# Designing a minibinder against archaeal Rpo5

The target is DNA-directed RNA polymerase subunit Rpo5, from Archaea.

Target sequence: MAEEAKKVDVLKHFLVPQHQILTKEEAQKLLETYNISPLQLPVILATDPVVKTIGAKPGDIIKITRKGKLGQTFYYRRVV

Starting binder sequence: SRALRVAAIILIRALYHIIREGRGSARARRLLEKNARRMGMTEEDMARDAPEYEEEEIEEVYDAAEQVFEALDAEEEED

In silico complex, binder last:
């Protein structure tokens, strides 16, 4: 329906970063790739409204994708 | 509509910081007040994780916020 297409377009807006919970395999690969422990990641509280909304739990790693004019940038945060 | 709620939180934070930087308008204040209350966000929640945007993007923030908040309004009326 037309309403659903409009909602999807707004969610693709470059000012609205995507938040994804990494799988255990993805998280392990991330840590190994950068040779870091989870404790070295920036943190985000489990009580944060975004964390609650996506259903992330303490110990999860969230990948944040921001689209810039010239490309994408990625951020990672550990839920505590 | 989980994605819409995430978008709303992010745009509320953007509006909060635009206003704190002295660039806010009556439009920005009205959008922020209503929707922060709707989302149950405290001032601490709004101040955390300041989004990055350029001055030319401020009007786009308002437009995106209005679209997201209108979509949330429509969802709340769909029963």

All structures and binding outcomes here are computed predictions, and none has been measured in the laboratory.

## Trial 1: E52D/E75A/E78D

Binder loop residue E52 makes a salt bridge and a backbone hydrogen bond with target R66. In binder helix 4, E75 pairs with target K7, and E78 lies near the like-charged target E3.

Predicted binding is about the same, so the starting design remains the reference, the best design so far. None of the new residues holds a steady contact. The lost salt bridges may be worth little, as is common near solvent, or relief of the repulsion may offset them.

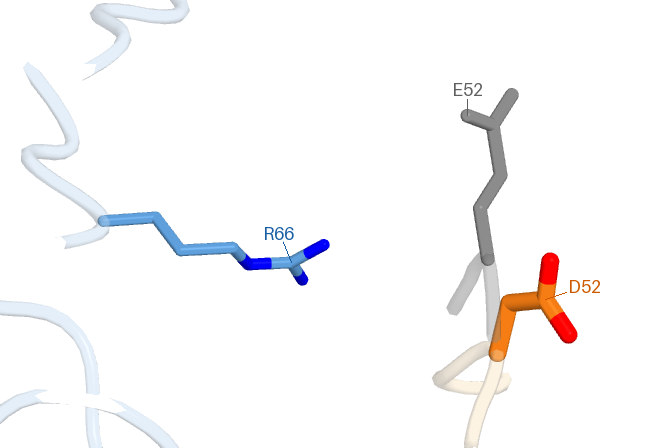
E52D beside target R66, with the old side chain in gray, the new one in orange and target residues in blue. In every panel, a dashed line is a polar contact in that particular model; a bond that most other predictions lack is treated as absent in the text.

## Trial 2: R2Q/V6Y/D45P/E54F

In binder helix 1, R2 grazes target T53 and I54, while V6 rests on T53. Binder D45, in helix 3, lies against target P49, and loop residue E54 pairs with target K69.

The variant is predicted to bind far more weakly and is dropped. It has no reliable modeled placement, so its contacts cannot be read. Tyrosine may be too large for the valine site, and proline could disturb helix 3.

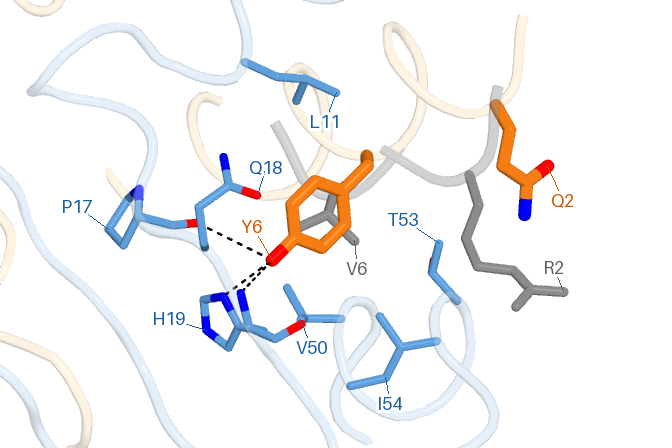
V6Y and R2Q, with target residues including H19, V50, T53 and I54.

## Trial 3: R2T/V6Y/R48M

Binder R2 and V6, both beside target T53, change again, now with loop residue R48, which lightly touches target L45 and D48.

Predicted affinity is far lower, and the reference stands. Again the binder cannot be placed with confidence. V6Y is the substitution shared with trial 2, which casts suspicion on the bulky ring, although position 2 also changes both times.

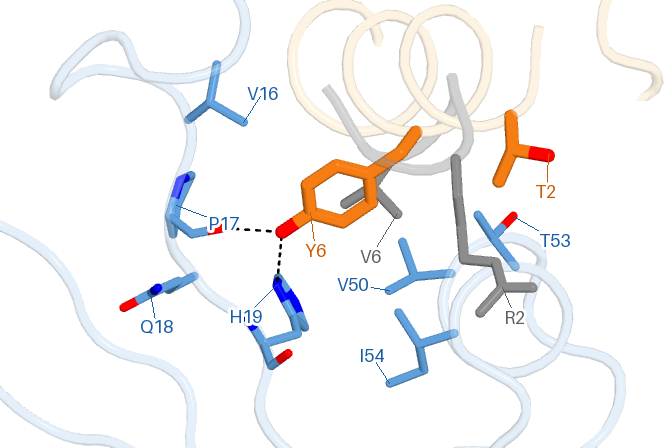
V6Y and R2T near target P17, H19, V50, T53 and I54.

## Trial 4: R13H/D45H/Y53E

Binder R13, in helix 1, forms a salt bridge with target D48. Binder D45 contacts target P49, and the binder's loop residue Y53 brushes target R66.

The combination is computed to be unfavorable and is set aside. H45 and E53 keep similar contacts, but H13 has no steady partner, and binder D49 loses its salt bridge with target R77. Histidine, shorter than arginine and mostly neutral, probably leaves target D48 poorly compensated, though the other substitutions may contribute.

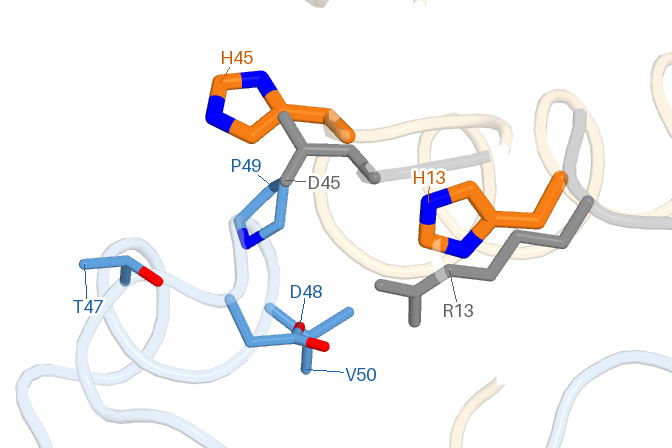
D45H and R13H with target T47, D48, P49 and V50.

## Trial 5: R13K/A64V

Binder R13, the partner of target D48, becomes lysine. Binder A64, which sits in helix 4 against target H13, becomes valine.

This design is predicted to bind more tightly and becomes the reference. K13 keeps the salt bridge and V64 stays on target H13. Binder I10, R48 and D49 gain packing against target V50, L45 and I44, respectively, while salt bridges to target R66 and K69 disappear. Valine plausibly fills its space better than alanine, but the two substitutions are not separated here.

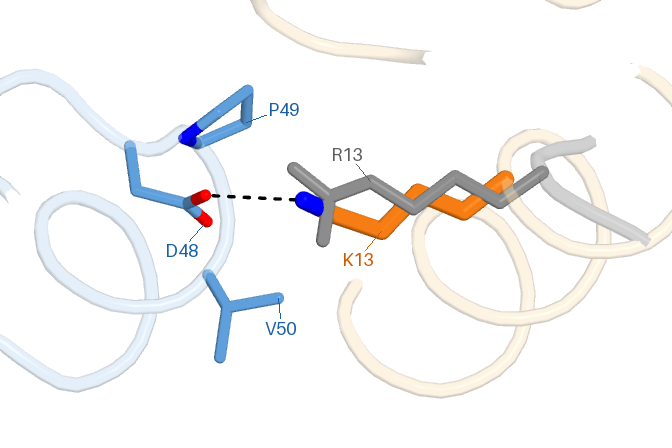
R13K beside target D48, P49 and V50.

## Trial 6: L4M/E52M/V61E/E75S

Binder L4, in helix 1, lies against target K7 and L11, and the backbone of binder E52 bonds to target R66. In helix 4, V61 and E75 skim target L15 and K7, respectively.

Predicted binding is weaker, so nothing is kept. Yet M52 adds packing with target P17 and I64, and E61 hydrogen-bonds to target H13, a bond that binder E60 gives up. M4 retains only target L11, and S75 has no steady contact. Partly burying a charge at position 61 may cost more than the new contacts return.

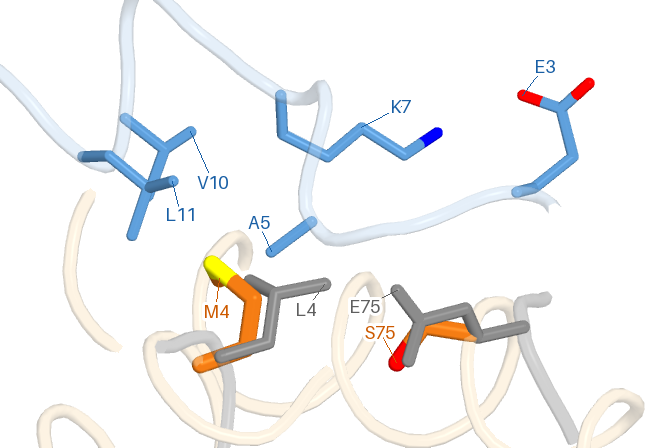
L4M and E75S with target E3, K7, V10 and L11.

## Trial 7: P51I/E60F

Binder loop residue P51 just reaches target P17. Binder E60, in helix 4, hydrogen-bonds to target H13 and lies along H13, F14 and L15.

Predicted affinity is essentially unchanged, and the reference stays. I51 packs against target P17 and R66, whereas F60 only grazes target F14 and L15. A gain in the loop may balance a loss in the helix, or neither may matter much.

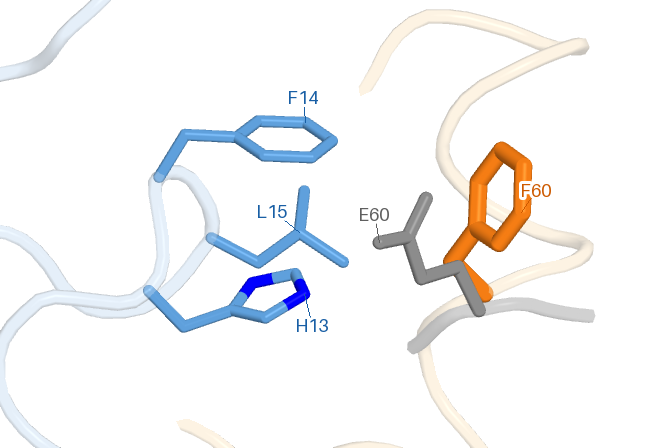
E60F next to target H13, F14 and L15.

## Trial 8: L4I/Q67E

Binder L4 contacts target K7 and L11, and binder Q67, in helix 4, rests against target V10.

The pair is computed to be roughly neutral and is not carried forward. I4 keeps target L11 but loses K7, and E67 still meets target V10. Both replacements are similar in size to the originals, which probably preserves the packing that matters.

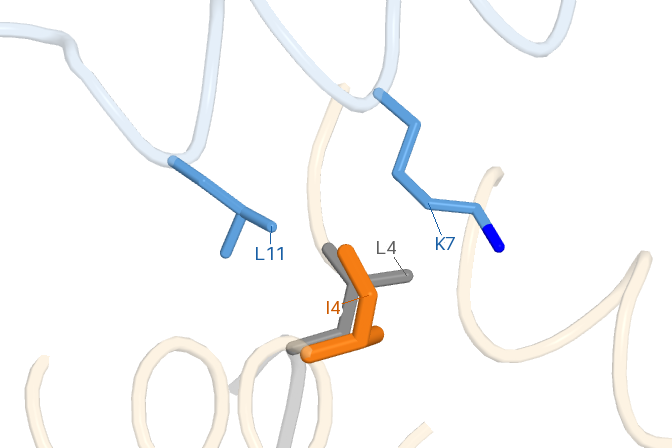
L4I beside target K7 and L11.

## Trial 9: R5S/Y53L/E60Y/V61M

Binder Y53 hydrogen-bonds to the backbone of target L15 and packs against L15 and R66. Binder E60 engages target H13 through L15, while binder R5 and V61 lightly touch target T53 and L15, respectively.

The variant is predicted to bind more weakly and is discarded. L53 and M61 make no steady contact, Y60 meets only target F14, and S5 remains peripheral. Losing Y53 is a plausible cause, since leucine has neither its reach nor its hydroxyl group.

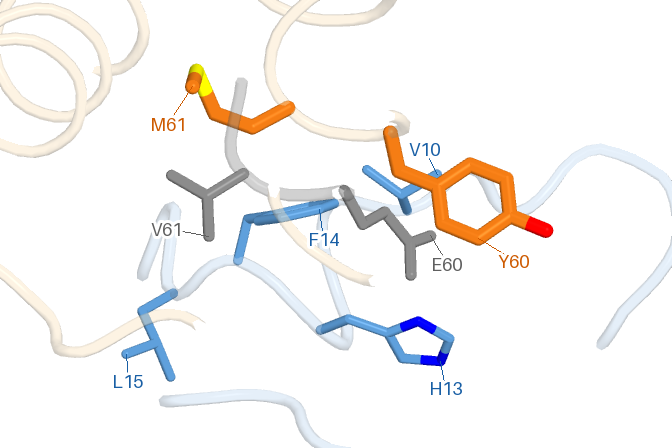
E60Y and V61M with target V10, H13, F14 and L15.

## Trial 10: E57R/V61K/E75Q

All three sites lie in binder helix 4. E57 packs against target L15, V61 grazes the same leucine, and E75 brushes target K7.

Predicted affinity is lower, leaving the reference in place. None of the new side chains settles on the target, and binder Y53 loses both its hydrogen bond and its packing with target L15. Long, positive side chains probably suit this leucine poorly, especially with target R66 and K69 nearby.

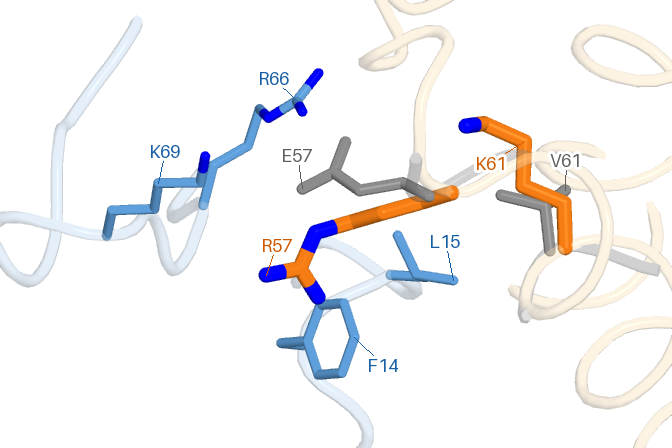
E57R and V61K near target F14, L15, R66 and K69.

## Trial 11: D49K/E52D/Y53M/V68L

In the binder loop, D49 pairs with target R77 and touches I44, E52 bonds to target R66, and Y53 holds target L15. Binder V68, in helix 4, sits on target V10.

Predicted binding is far weaker, and the set is rejected. K49 puts a positive charge beside target R77, and M53 loses target L15, while D52 and L68 keep the earlier contacts. Turning attraction into repulsion while removing the tyrosine's hydrogen bond likely explains the large drop.

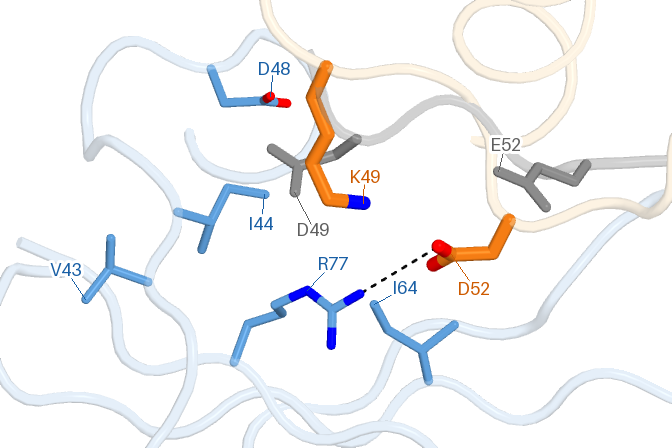
D49K and E52D with target I44, D48, I64 and R77.

## Trial 12: R2L/A3I/E56W/V64N

In binder helix 1, R2 contacts target T53 and A3 contacts target L11. In helix 4, E56 skims target K69 and V64 packs against target H13.

These substitutions are computed to be unfavorable and are not kept. L2 and I3 retain their partners and W56 lies against target K69, but N64 only grazes target V10 and V16. Binder E60 also lets go of target H13. The pattern suggests that polar asparagine is a poor stand-in for valine here.

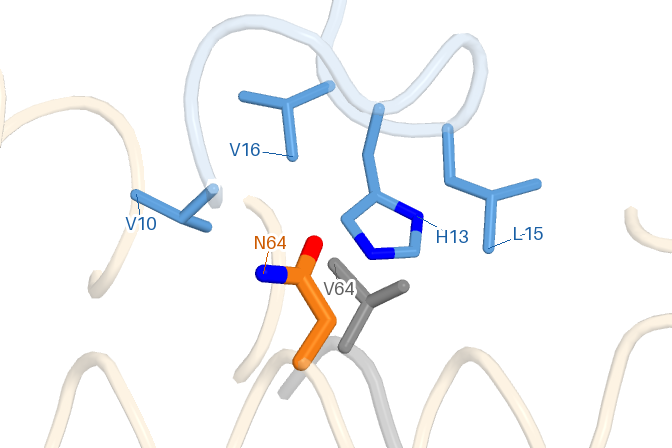
V64N among target V10, H13, L15 and V16.

## Trial 13: E33R/V64A

Binder E33, in helix 2, has no steady target contact. Binder V64, against target H13, returns to its original alanine.

The design is predicted to bind more weakly, so the reference keeps V64. R33 also lacks a partner, and A64 leaves target H13, merely brushing V10. Because position 33 is outside the interface, this comes close to isolating the value of valine's extra bulk, although an indirect effect of the charge reversal remains possible.

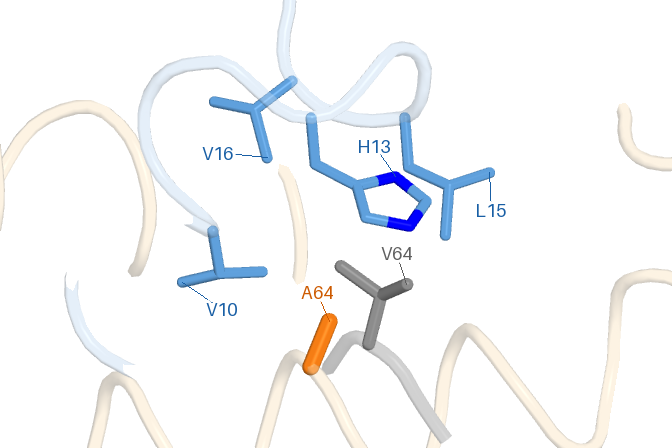
V64A among target V10, H13, L15 and V16.

## Trial 14: I9F/E52I/Y53D

Binder I9, in helix 1, packs against target P49 and V50. In the binder loop, E52 bonds to target R66, and Y53 engages target L15 and R66.

Predicted affinity is far lower, and the variant is dropped. No dependable bound arrangement emerges, so contacts cannot explain the result. Phenylalanine might crowd the isoleucine site, and aspartate could hardly reproduce the tyrosine's packing.

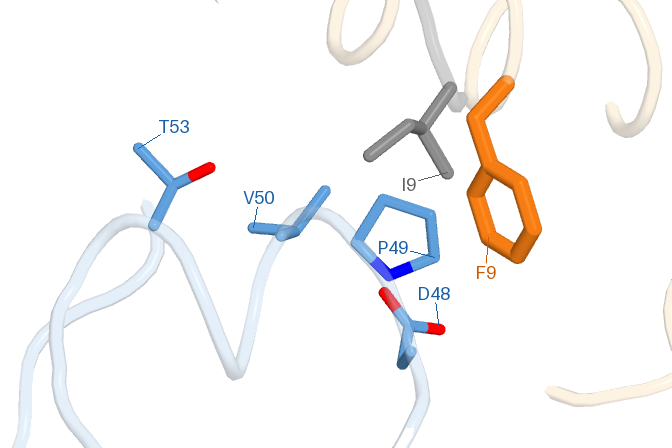
I9F with target D48, P49, V50 and T53.

## Trial 15: V6Y/E60F/V61I

Binder V6 rests on target T53, binder E60 hydrogen-bonds to target H13, and binder V61 lightly touches target L15.

The set is computed to be strongly unfavorable and is discarded. Y6 hydrogen-bonds to target H19, F60 moves onto target V10, and I61 has no steady partner. The whole binder shifts, with A3 and L4 losing target L11 and I9 losing target V50. Since E60F is tolerated in trial 7 and each V6Y variant so far fares badly, the tyrosine probably pushes helix 1 out of place.

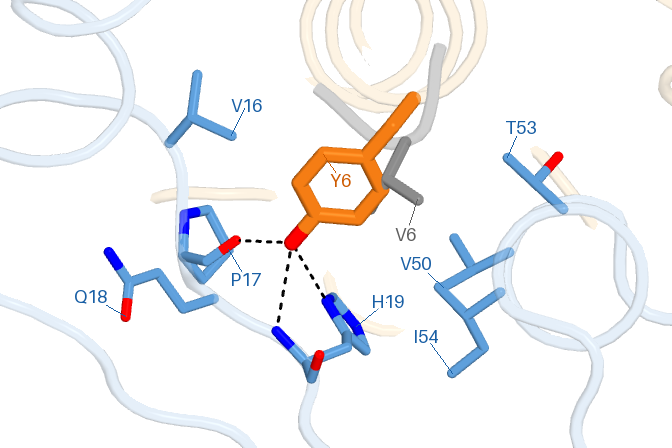
V6Y with target V16, P17, H19, V50, T53 and I54.

## Trial 16: K13N/E75W

Binder K13 forms the salt bridge with target D48, while binder E75 just reaches target K7.

Predicted binding is little changed, and the reference is retained. Neither new residue makes a steady contact, but binder R48 now pairs with target D48. This handover may explain why losing the charge at position 13 is tolerated here, whereas no replacement bridge appears in trial 4.

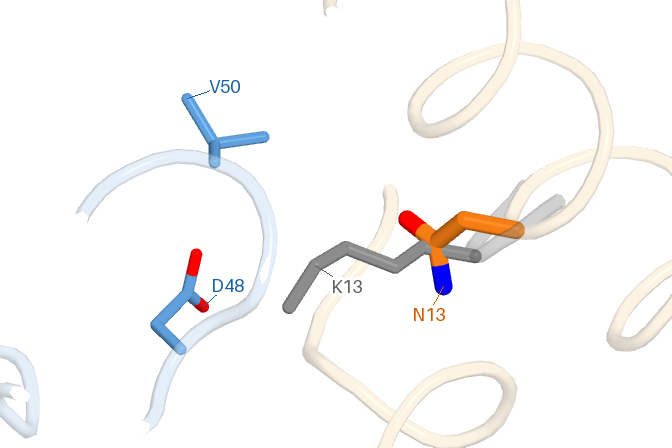
K13N beside target D48 and V50.

## Trial 17: R2I/H17R/Q67E/D79Q

Binder R2 lies against target T53 and binder Q67 against target V10. Neither H17, in binder helix 1, nor the binder's terminal D79 has a steady target contact.

Predicted affinity is higher, and all four substitutions enter the reference. I2 packs against target I54, E67 stays on target V10, and R17 and Q79 remain without partners. The hydrophobic pairing of isoleucines is an appealing explanation, but it is not isolated from the changes in charge.

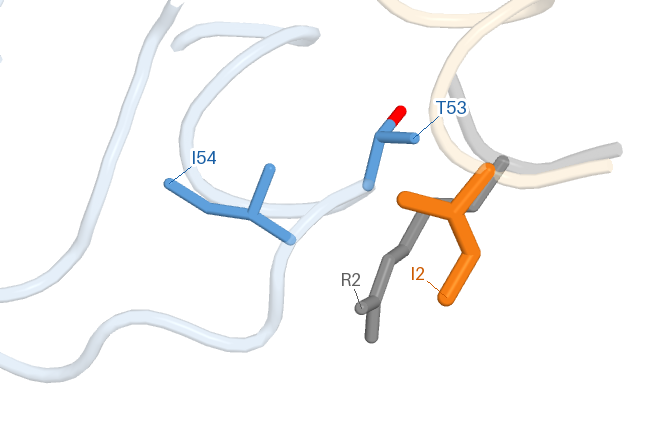
R2I next to target T53 and I54.

## Trial 18: I2V/L4K/V68P

Binder I2, L4 and V68 each meet a hydrophobic target residue: I54, L11 and V10, respectively.

The variant is predicted to bind far more weakly and is not adopted. V2 moves to target T53, while K4 and P68 lose steady contact. Lysine is a poor partner for leucine, and proline may distort helix 4, so the binder probably loses much of its hold on target V10 and L11.

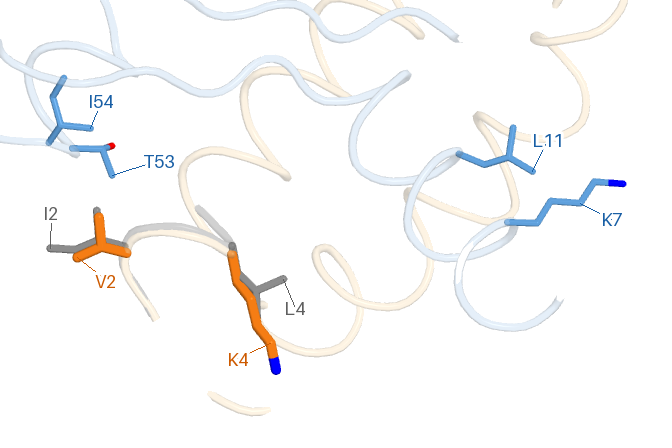
I2V and L4K with target K7, L11, T53 and I54.

## Trial 19: A7V/R48Q/E60A

Binder A7, in helix 1, only skims target L11 and V16. Binder R48 lies against target L45, and binder E60 hydrogen-bonds to target H13 and touches L15.

Predicted binding is stronger, and this design becomes the reference. V7 packs against target L11 and V16. Q48 contacts target I44, L45 and D48, hydrogen-bonding to the L45 backbone and to D48. A60 merely grazes target L15, and binder V6 replaces I2 against target I54. Better filling at position 7 and the glutamine's hydrogen bonds likely outweigh the losses, though their shares are unknown.

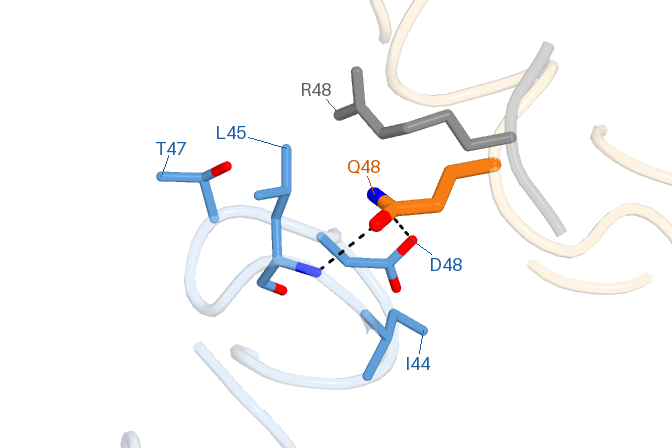
R48Q with target I44, L45, T47 and D48.

## The resulting design and what Rpo5 favors

The best design comes from trial 19 and carries R2I/A7V/R13K/H17R/R48Q/E60A/A64V/Q67E/D79Q. It is predicted to bind far more tightly than the starting design, with a confidently modeled interface.

Final binder sequence: SIALRVVAIILIKALYRIIREGRGSARARRLLEKNARRMGMTEEDMAQDAPEYEEEEIEAVYDVAEEVFEALDAEEEEQ

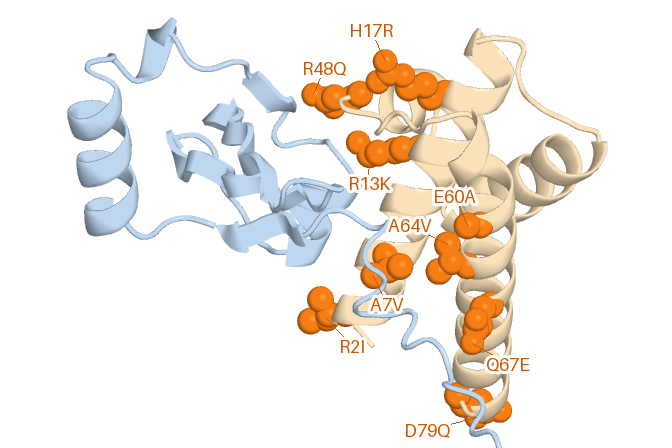
The whole final complex, with the target in pale blue, the binder in pale orange and side chains that differ from the start as orange spheres.

The predictions favor compact aliphatic side chains along binder helix 1. A3, L4, V7, I10 and L11 cover the target surface formed by L11, V16 and H19, while binder V6 and I9 meet target P49, V50, T53 and I54. In helix 4, they favor valines at positions 64 and 68, against target H13 and V10. Valine also seems preferable at binder position 61, since every variant replacing it has weaker predicted binding.

The favored polar residues have specific partners: binder Q48 bonds to target L45 and D48, binder D49 pairs with target R77, and binder Y53 reaches the backbone of target L15. Target D48 appears to want a positive neighbor, supplied here by binder K13. The salt bridges to target K7, R66 and K69 and the hydrogen bond from binder E60 look dispensable.

The predictions argue against tyrosine at binder position 6, a smaller or polar residue at 64, and replacing Y53. With less certainty, because these changes come only in combinations, they also disfavor an aromatic ring at 9, charge at 4 or 61, a positive residue at 49, and proline within the contacting helices.